Target, the pilus assembly protein CpaE from Brachybacterium: MIDIDVARRLRDAGLTWEPSDGDLFAVDTELLRDDAFMLSSMVIERGLGRHGERIFKFNGTTEWALDSIEQHEAIWIPREEQLREALGPAFRSLELREDGHHTVRFRAGPDGAQQEVSAPSAEDAYAGALLVALTAA

Starting minibinder: QRKRLKPFQTFNYRVFGHDITFTIYEDDDGDFFLSAEVDGDPADLSEDKDDDGERFNVWLIFKVPR

The predicted pose of the binder on its target:
Amino acid sequence: MIDIDVARRLRDAGLTWEPSDGDLFAVDTELLRDDAFMLSSMVIERGLGRHGERIFKFNGTTEWALDSIEQHEAIWIPREEQLREALGPAFRSLELREDGHHTVRFRAGPDGAQQEVSAPSAEDAYAGALLVALTAA
Amino acid sequence: QRKRLKPFQTFNYRVFGHDITFTIYEDDDGDFFLSAEVDGDPADLSEDKDDDGERFNVWLIFKVPR
């Protein structure tokens, strides 16, 4: 899991969150700022069973509608695969170096120059790369 | 005043390594209520039920290890 301060910087740099089942997030309040949470969202509705009996069934996921957490207080904590997906076509390579660091190479800025970010983990390297890409746009 | 709640239906599913159990209860008036457990522990949920009690929008939020 990336650092919540890094996740906040990604949000402030313009990373948008479309909440999905199983997503991780933090709440940007003094009481909760160091805690991570998982969201599970769903629709349950009445339907017919195999013998015509009325039962409840899962019927998809629902959009974010929680009034207890204001949208500006929610900080999406993207997973490694979500960070990589968000970097998108800017991504060029991930390398595990001999010193054990992970280096992400990507294109960013108005000239599309290749840049790189290194970190102790691939997850943190992706997060750093995405932050550079978002702030250079 | 507390009403008698009877189990009506149970759902089990798994999300990113967490076991979630929903139980639907029915009271003596025929109204339905939800409860949830995550990994065997009671969990808080938010719900928005339609006027006919036929559809629930459910949001389950639970703390995870960092």

All structures and effects described here are computed predictions for the interface, not measurements.

## Variant 1: F32Y

F32Y leaves predicted binding essentially unchanged. Phenylalanine and tyrosine on the binder's third strand both lie against target R46 and F56, and the added hydroxyl finds no hydrogen-bond partner on the target. The starting design remains the parent.

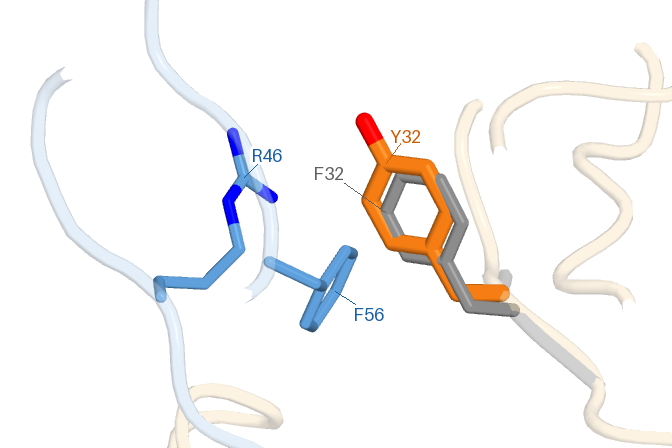
F32Y beside target R46 and F56, with the old side chain gray, the new one orange and target residues blue. Throughout, dashed lines are the polar contacts of just the one model drawn; the text goes by what most predictions agree on, which may be fewer bonds.

## Variant 2: V15K

With V15K, computed binding goes up. The valine, on the binder's first strand, touches target M38. Lysine gives that up but forms a salt bridge with target D21 and a hydrogen bond to the backbone of S41. Its long, charged side chain probably helps by reaching polar partners that valine cannot use. This variant becomes the parent.

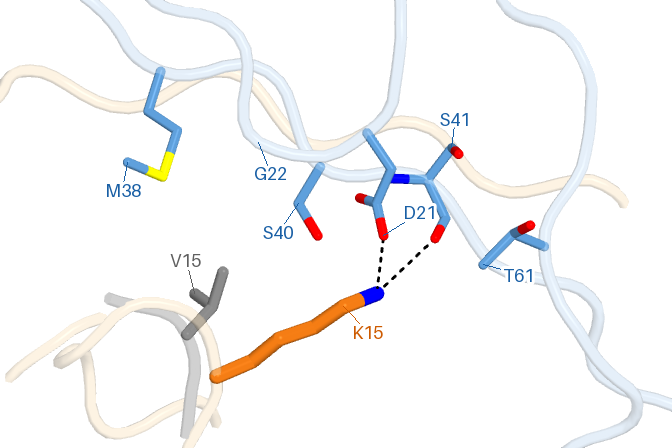
V15K with target D21, M38, S40 and S41.

## Variant 3: Y13M

Y13M is predicted to bind about as tightly as the parent. The first-strand tyrosine covers target M42 and F58, while methionine keeps only F58. A flexible hydrophobic side chain seems an adequate substitute for the ring, but the mutation is not kept.

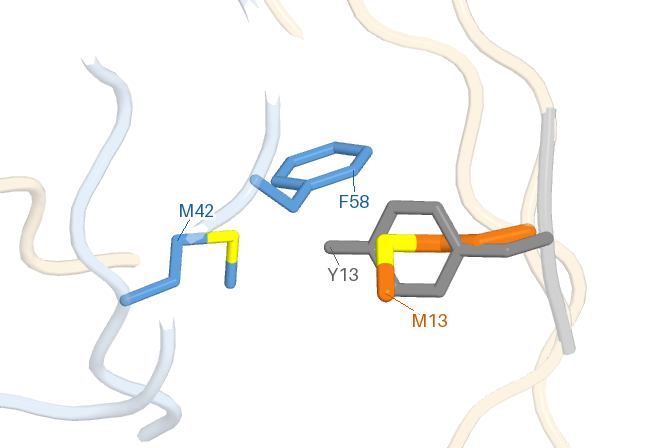
Y13M next to target M42 and F58.

## Variant 4: F16I/N57I

F16I/N57I is expected to reduce affinity sharply. In the parent, the binder's loop residue F16 rests on target D21, G22 and M38, and its N57 touches target T62. The variant cannot be placed reliably on the target. Isoleucine may be a poor replacement for a flat ring lying over glycine, but either mutation could be responsible.

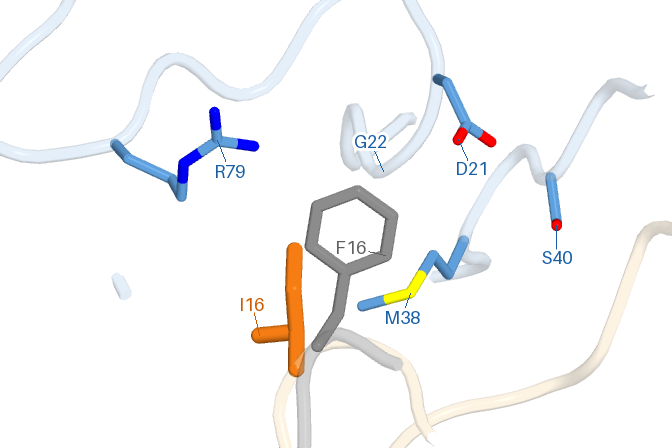
F16I with target D21, G22 and M38.

## Variant 5: E54D/R66L

Computed binding goes down with E54D/R66L. Both are binder loop positions. The shorter aspartate keeps its backbone hydrogen bond to target R46 but loses the salt bridge to target R54. At the binder's C-terminus, leucine touches target M1, whereas arginine contacts I4 and hydrogen-bonds to the D34 backbone. Either lost polar interaction could account for the drop.

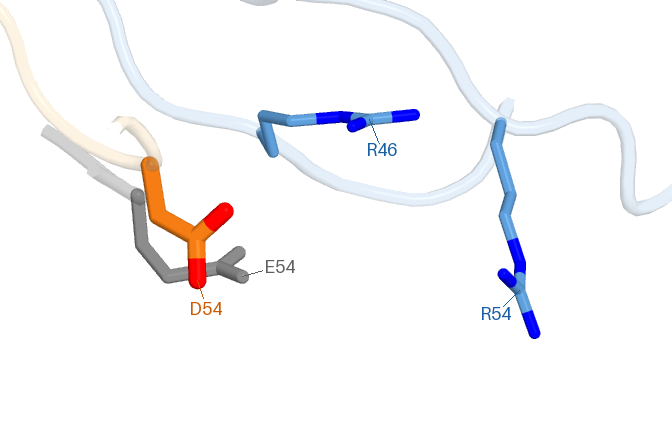
E54D near target R46 and R54.

## Variant 6: F56V

The F56V variant is predicted to bind more weakly. Binder F56 belongs to the fifth strand, which pairs with a target strand, and its ring meets the target's own F56. Valine preserves the backbone hydrogen bond to target I44 but loses the ring contact, suggesting that side-chain reach matters here alongside strand pairing.

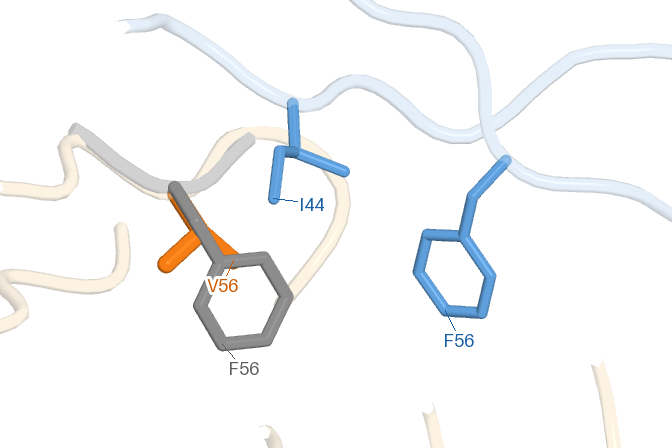
Binder mutation F56V opposite target I44 and F56.

## Variant 7: F22W

Predicted binding hardly moves with F22W. On the binder's second strand, tryptophan retains the phenylalanine's contacts with target M42 and F58 and adds I44. Meanwhile, binder F11 loses target F56, and binder Y13 loses target F58. The larger ring may simply redistribute the packing, and the parent stays the same.

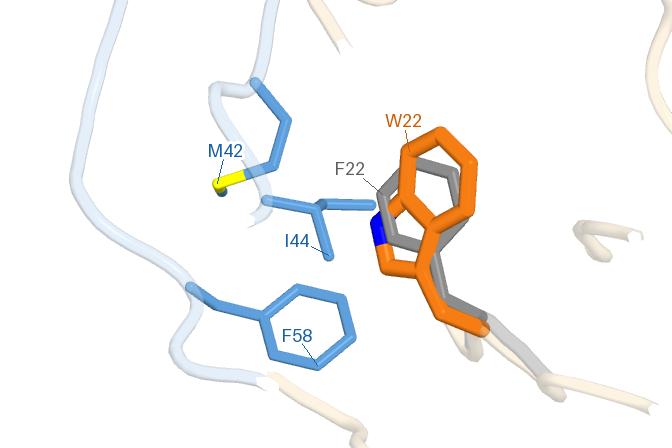
F22W among target M42, I44 and F58.

## Variant 8: E54A/V64A

For E54A/V64A, computed binding falls steeply. The model gives no trustworthy complex, so only the parent's contacts offer clues. Alanine cannot form the salt bridge from binder E54 to target R54, and it offers less surface than binder V64 to target A36 and F37. These positions flank the pairing strand, so both of its ends may be loosened.

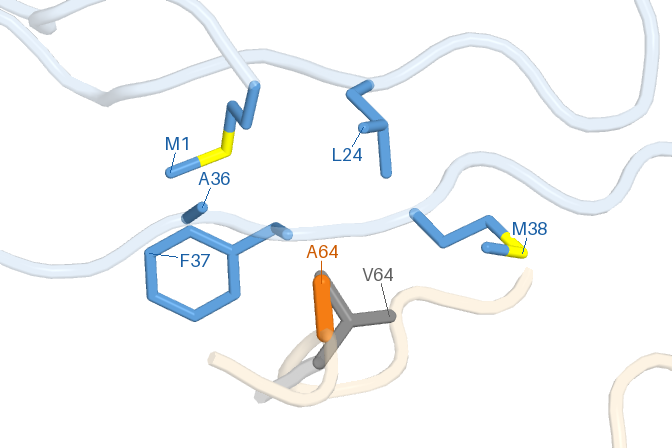
V64A with target A36, F37 and M38.

## Variant 9: K15Y/W59T

K15Y/W59T is predicted to bind far more weakly. Tyrosine removes the charge that pairs with target D21. Threonine replaces a large fifth-strand ring that contacts target L39, T62 and W64 and hydrogen-bonds to the E63 backbone. With no dependable binding geometry for the variant, the two effects cannot be separated.

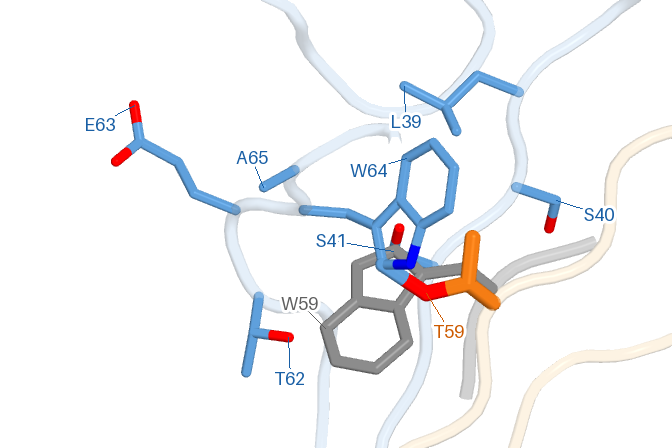
W59T beside target L39, T62, E63 and W64.

## Variant 10: R55N

R55N reduces predicted binding. Asparagine on the pairing strand still touches target V43 and E45, as arginine does, but neighboring binder E54 loses its salt bridge to target R54, which pairs with binder E26 instead. That rearrangement may contribute, as may removing a positive charge near the acidic E45.

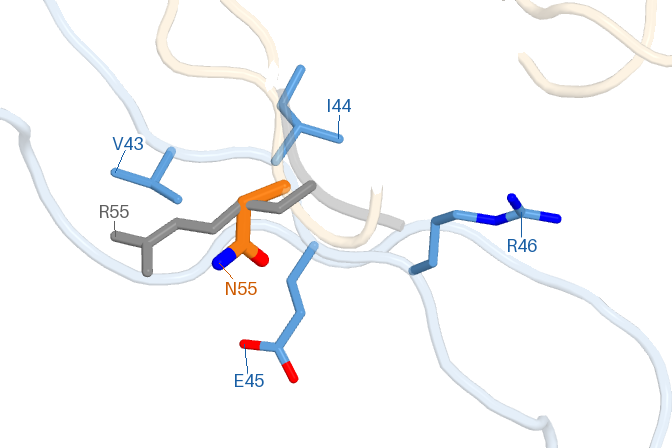
R55N alongside target V43, E45 and R46.

## Variant 11: L34I

L34I has no appreciable effect on computed binding. Either side chain on the binder's third strand only grazes target I44, so moving the branch point probably matters little. Leucine is retained.

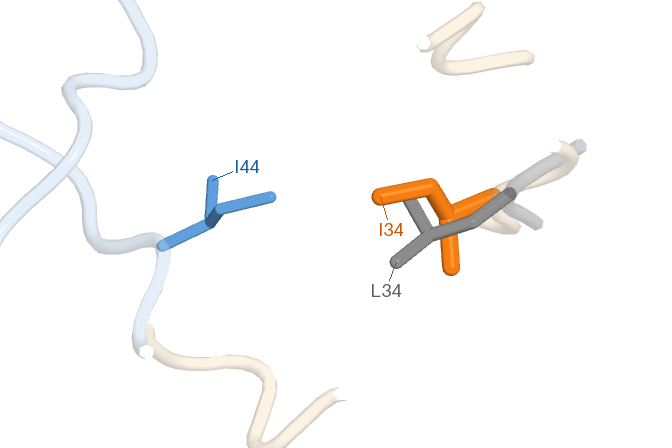
L34I near target I44.

## Variant 12: F11L/F22L

F11L/F22L is expected to enhance affinity. Binder L11 keeps target F58 but lets go of target F56, while binder L22 moves from target M42 and F58 to I44. Binder I24 and F56 also gain contact with I44. The smaller hydrophobic side chains may let the binder settle more closely around that residue, though neither mutation can be credited alone. The pair joins V15K in the new parent.

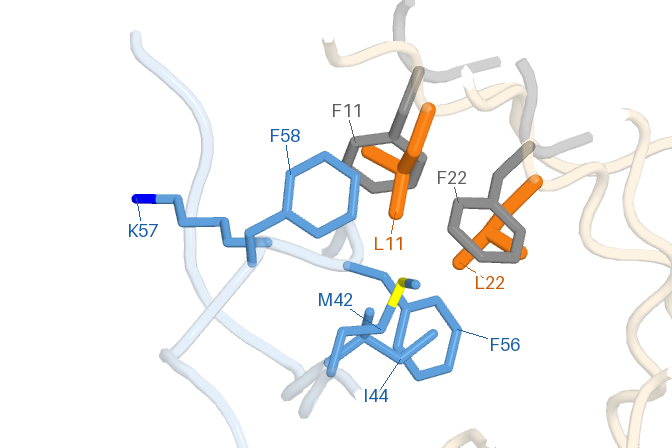
F11L/F22L with target M42, I44, F56 and F58.

## Variant 13: V64F

Predicted binding is greatly reduced by V64F. In the binder's C-terminal loop, phenylalanine keeps the valine's contacts with target A36 and F37, including the A36 backbone hydrogen bond, and adds L24 and M38. Elsewhere, binder H18 loses target M38 and binder N57 loses target T62. The ring may be too bulky, but the contacts do not readily explain so large a drop.

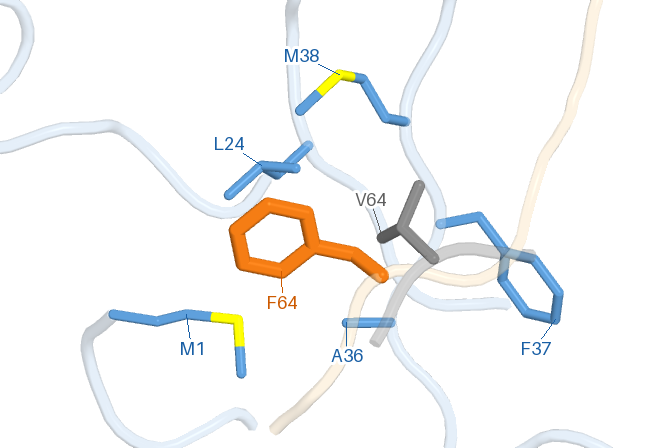
V64F among target L24, A36, F37 and M38.

## Variant 14: F32W/F62A

Computed binding goes down a long way with F32W/F62A. Binder W32 still touches target F56 but no longer R46. On the pairing strand, A62 keeps the backbone hydrogen bond to target M38 but loses the ring's contact with it. Binder I24 and L34 also lose target I44. Thinner hydrophobic packing is a plausible cause, with each mutation's share unknown.

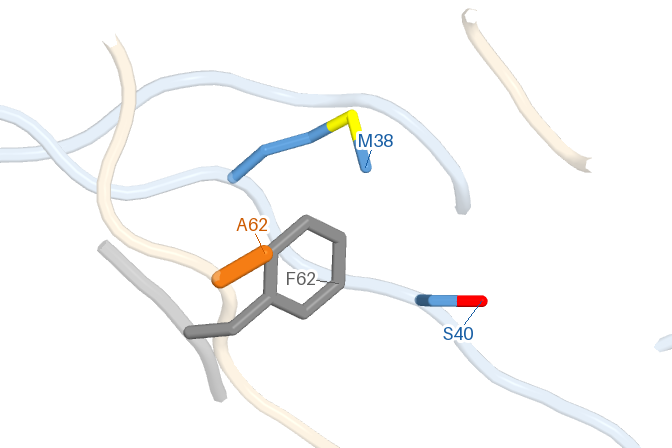
F62A next to target M38 and S40.

## Variant 15: F56V

Made in the parent that now carries F11L/F22L, F56V again lowers predicted binding. The binder's phenylalanine here contacts both I44 and F56 of the target, and valine keeps only the backbone hydrogen bond to I44. Agreement across both backgrounds supports the inference that this site needs a large hydrophobic side chain.

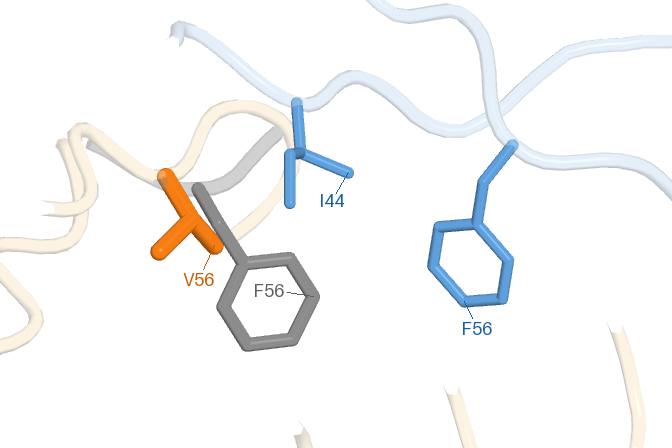
Binder mutation F56V with target I44 and F56.

## Variant 16: Q9G/Y13R

The Q9G/Y13R variant is predicted to bind much more weakly. Binder Q9 lies against target I55 and F56 and hydrogen-bonds to the latter's backbone, whereas glycine makes no lasting contact and may loosen the first strand. Binder R13 keeps target F58 but loses M42. Methionine lost that same contact harmlessly, so likelier causes are the glycine, the new charge beside a hydrophobic patch, or both.

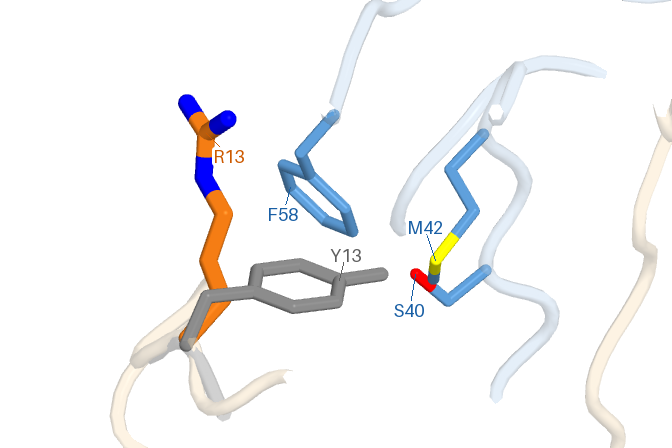
Y13R near target S40, M42 and F58.

## Variant 17: K15Y/W59T

On the current parent, K15Y/W59T is again expected to reduce affinity greatly. This time the new contacts can be seen. Binder Y15 spreads over target D21, G22, M38 and S40 and hydrogen-bonds to D21 and the G22 and L39 backbones, but the salt bridge and S41 hydrogen bond are gone. Binder T59 touches only target L39, giving up the tryptophan's contacts with S41, T62, W64 and the E63 backbone. The tyrosine's gains apparently cannot cover the combined losses.

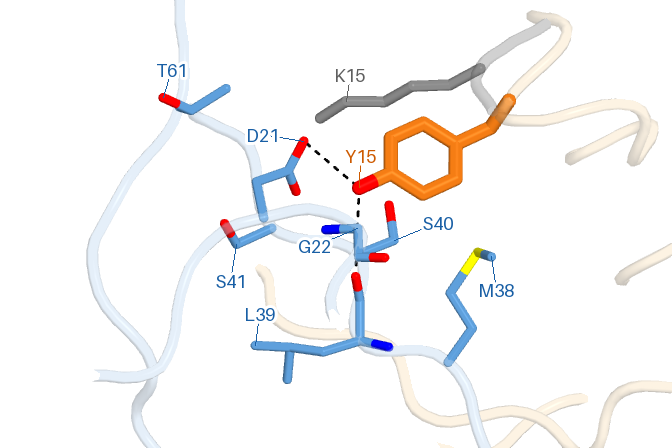
K15Y with target D21, G22, M38, L39, S40 and S41.

## What the predictions favor

The best design carries F11L/V15K/F22L and is predicted to bind much more tightly than the start: QRKRLKPFQTLNYRKFGHDITLTIYEDDDGDFFLSAEVDGDPADLSEDKDDDGERFNVWLIFKVPR

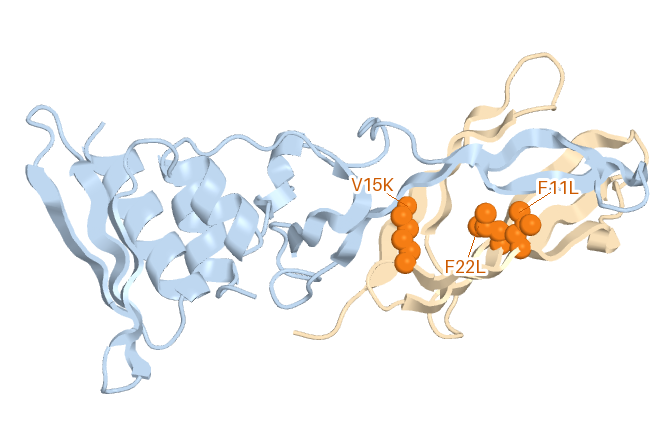
The final complex, with the target pale blue, the binder pale orange and the mutated side chains as orange spheres.

The modelled interface is built on strand pairing: the backbones of binder residues 54, 56, 58, 60, 62 and 64 hydrogen-bond to target R46, I44, M42, S40, M38 and A36, respectively.

The target's hydrophobic patch of M42, I44, F56 and F58 favors nonpolar partners that fit together. On the binder, that means phenylalanine over valine at 56 and leucines at 11 and 22 as a pair. Tyrosine or methionine serves at 13, phenylalanine or tyrosine at 32, and leucine or isoleucine at 34.

Around that patch, the predictions favor lysine at binder position 15 for target D21, and arginine at 55 near target E45. Binder Q9, F16, E54, W59, F62 and R66 also look worth keeping, although each was changed only alongside another mutation.

Avoid trimming the large side chains on the pairing strand, giving up its flanking polar interactions, or putting phenylalanine in place of the compact binder V64. Extra bulk and extra contacts do not by themselves improve predicted binding to this target.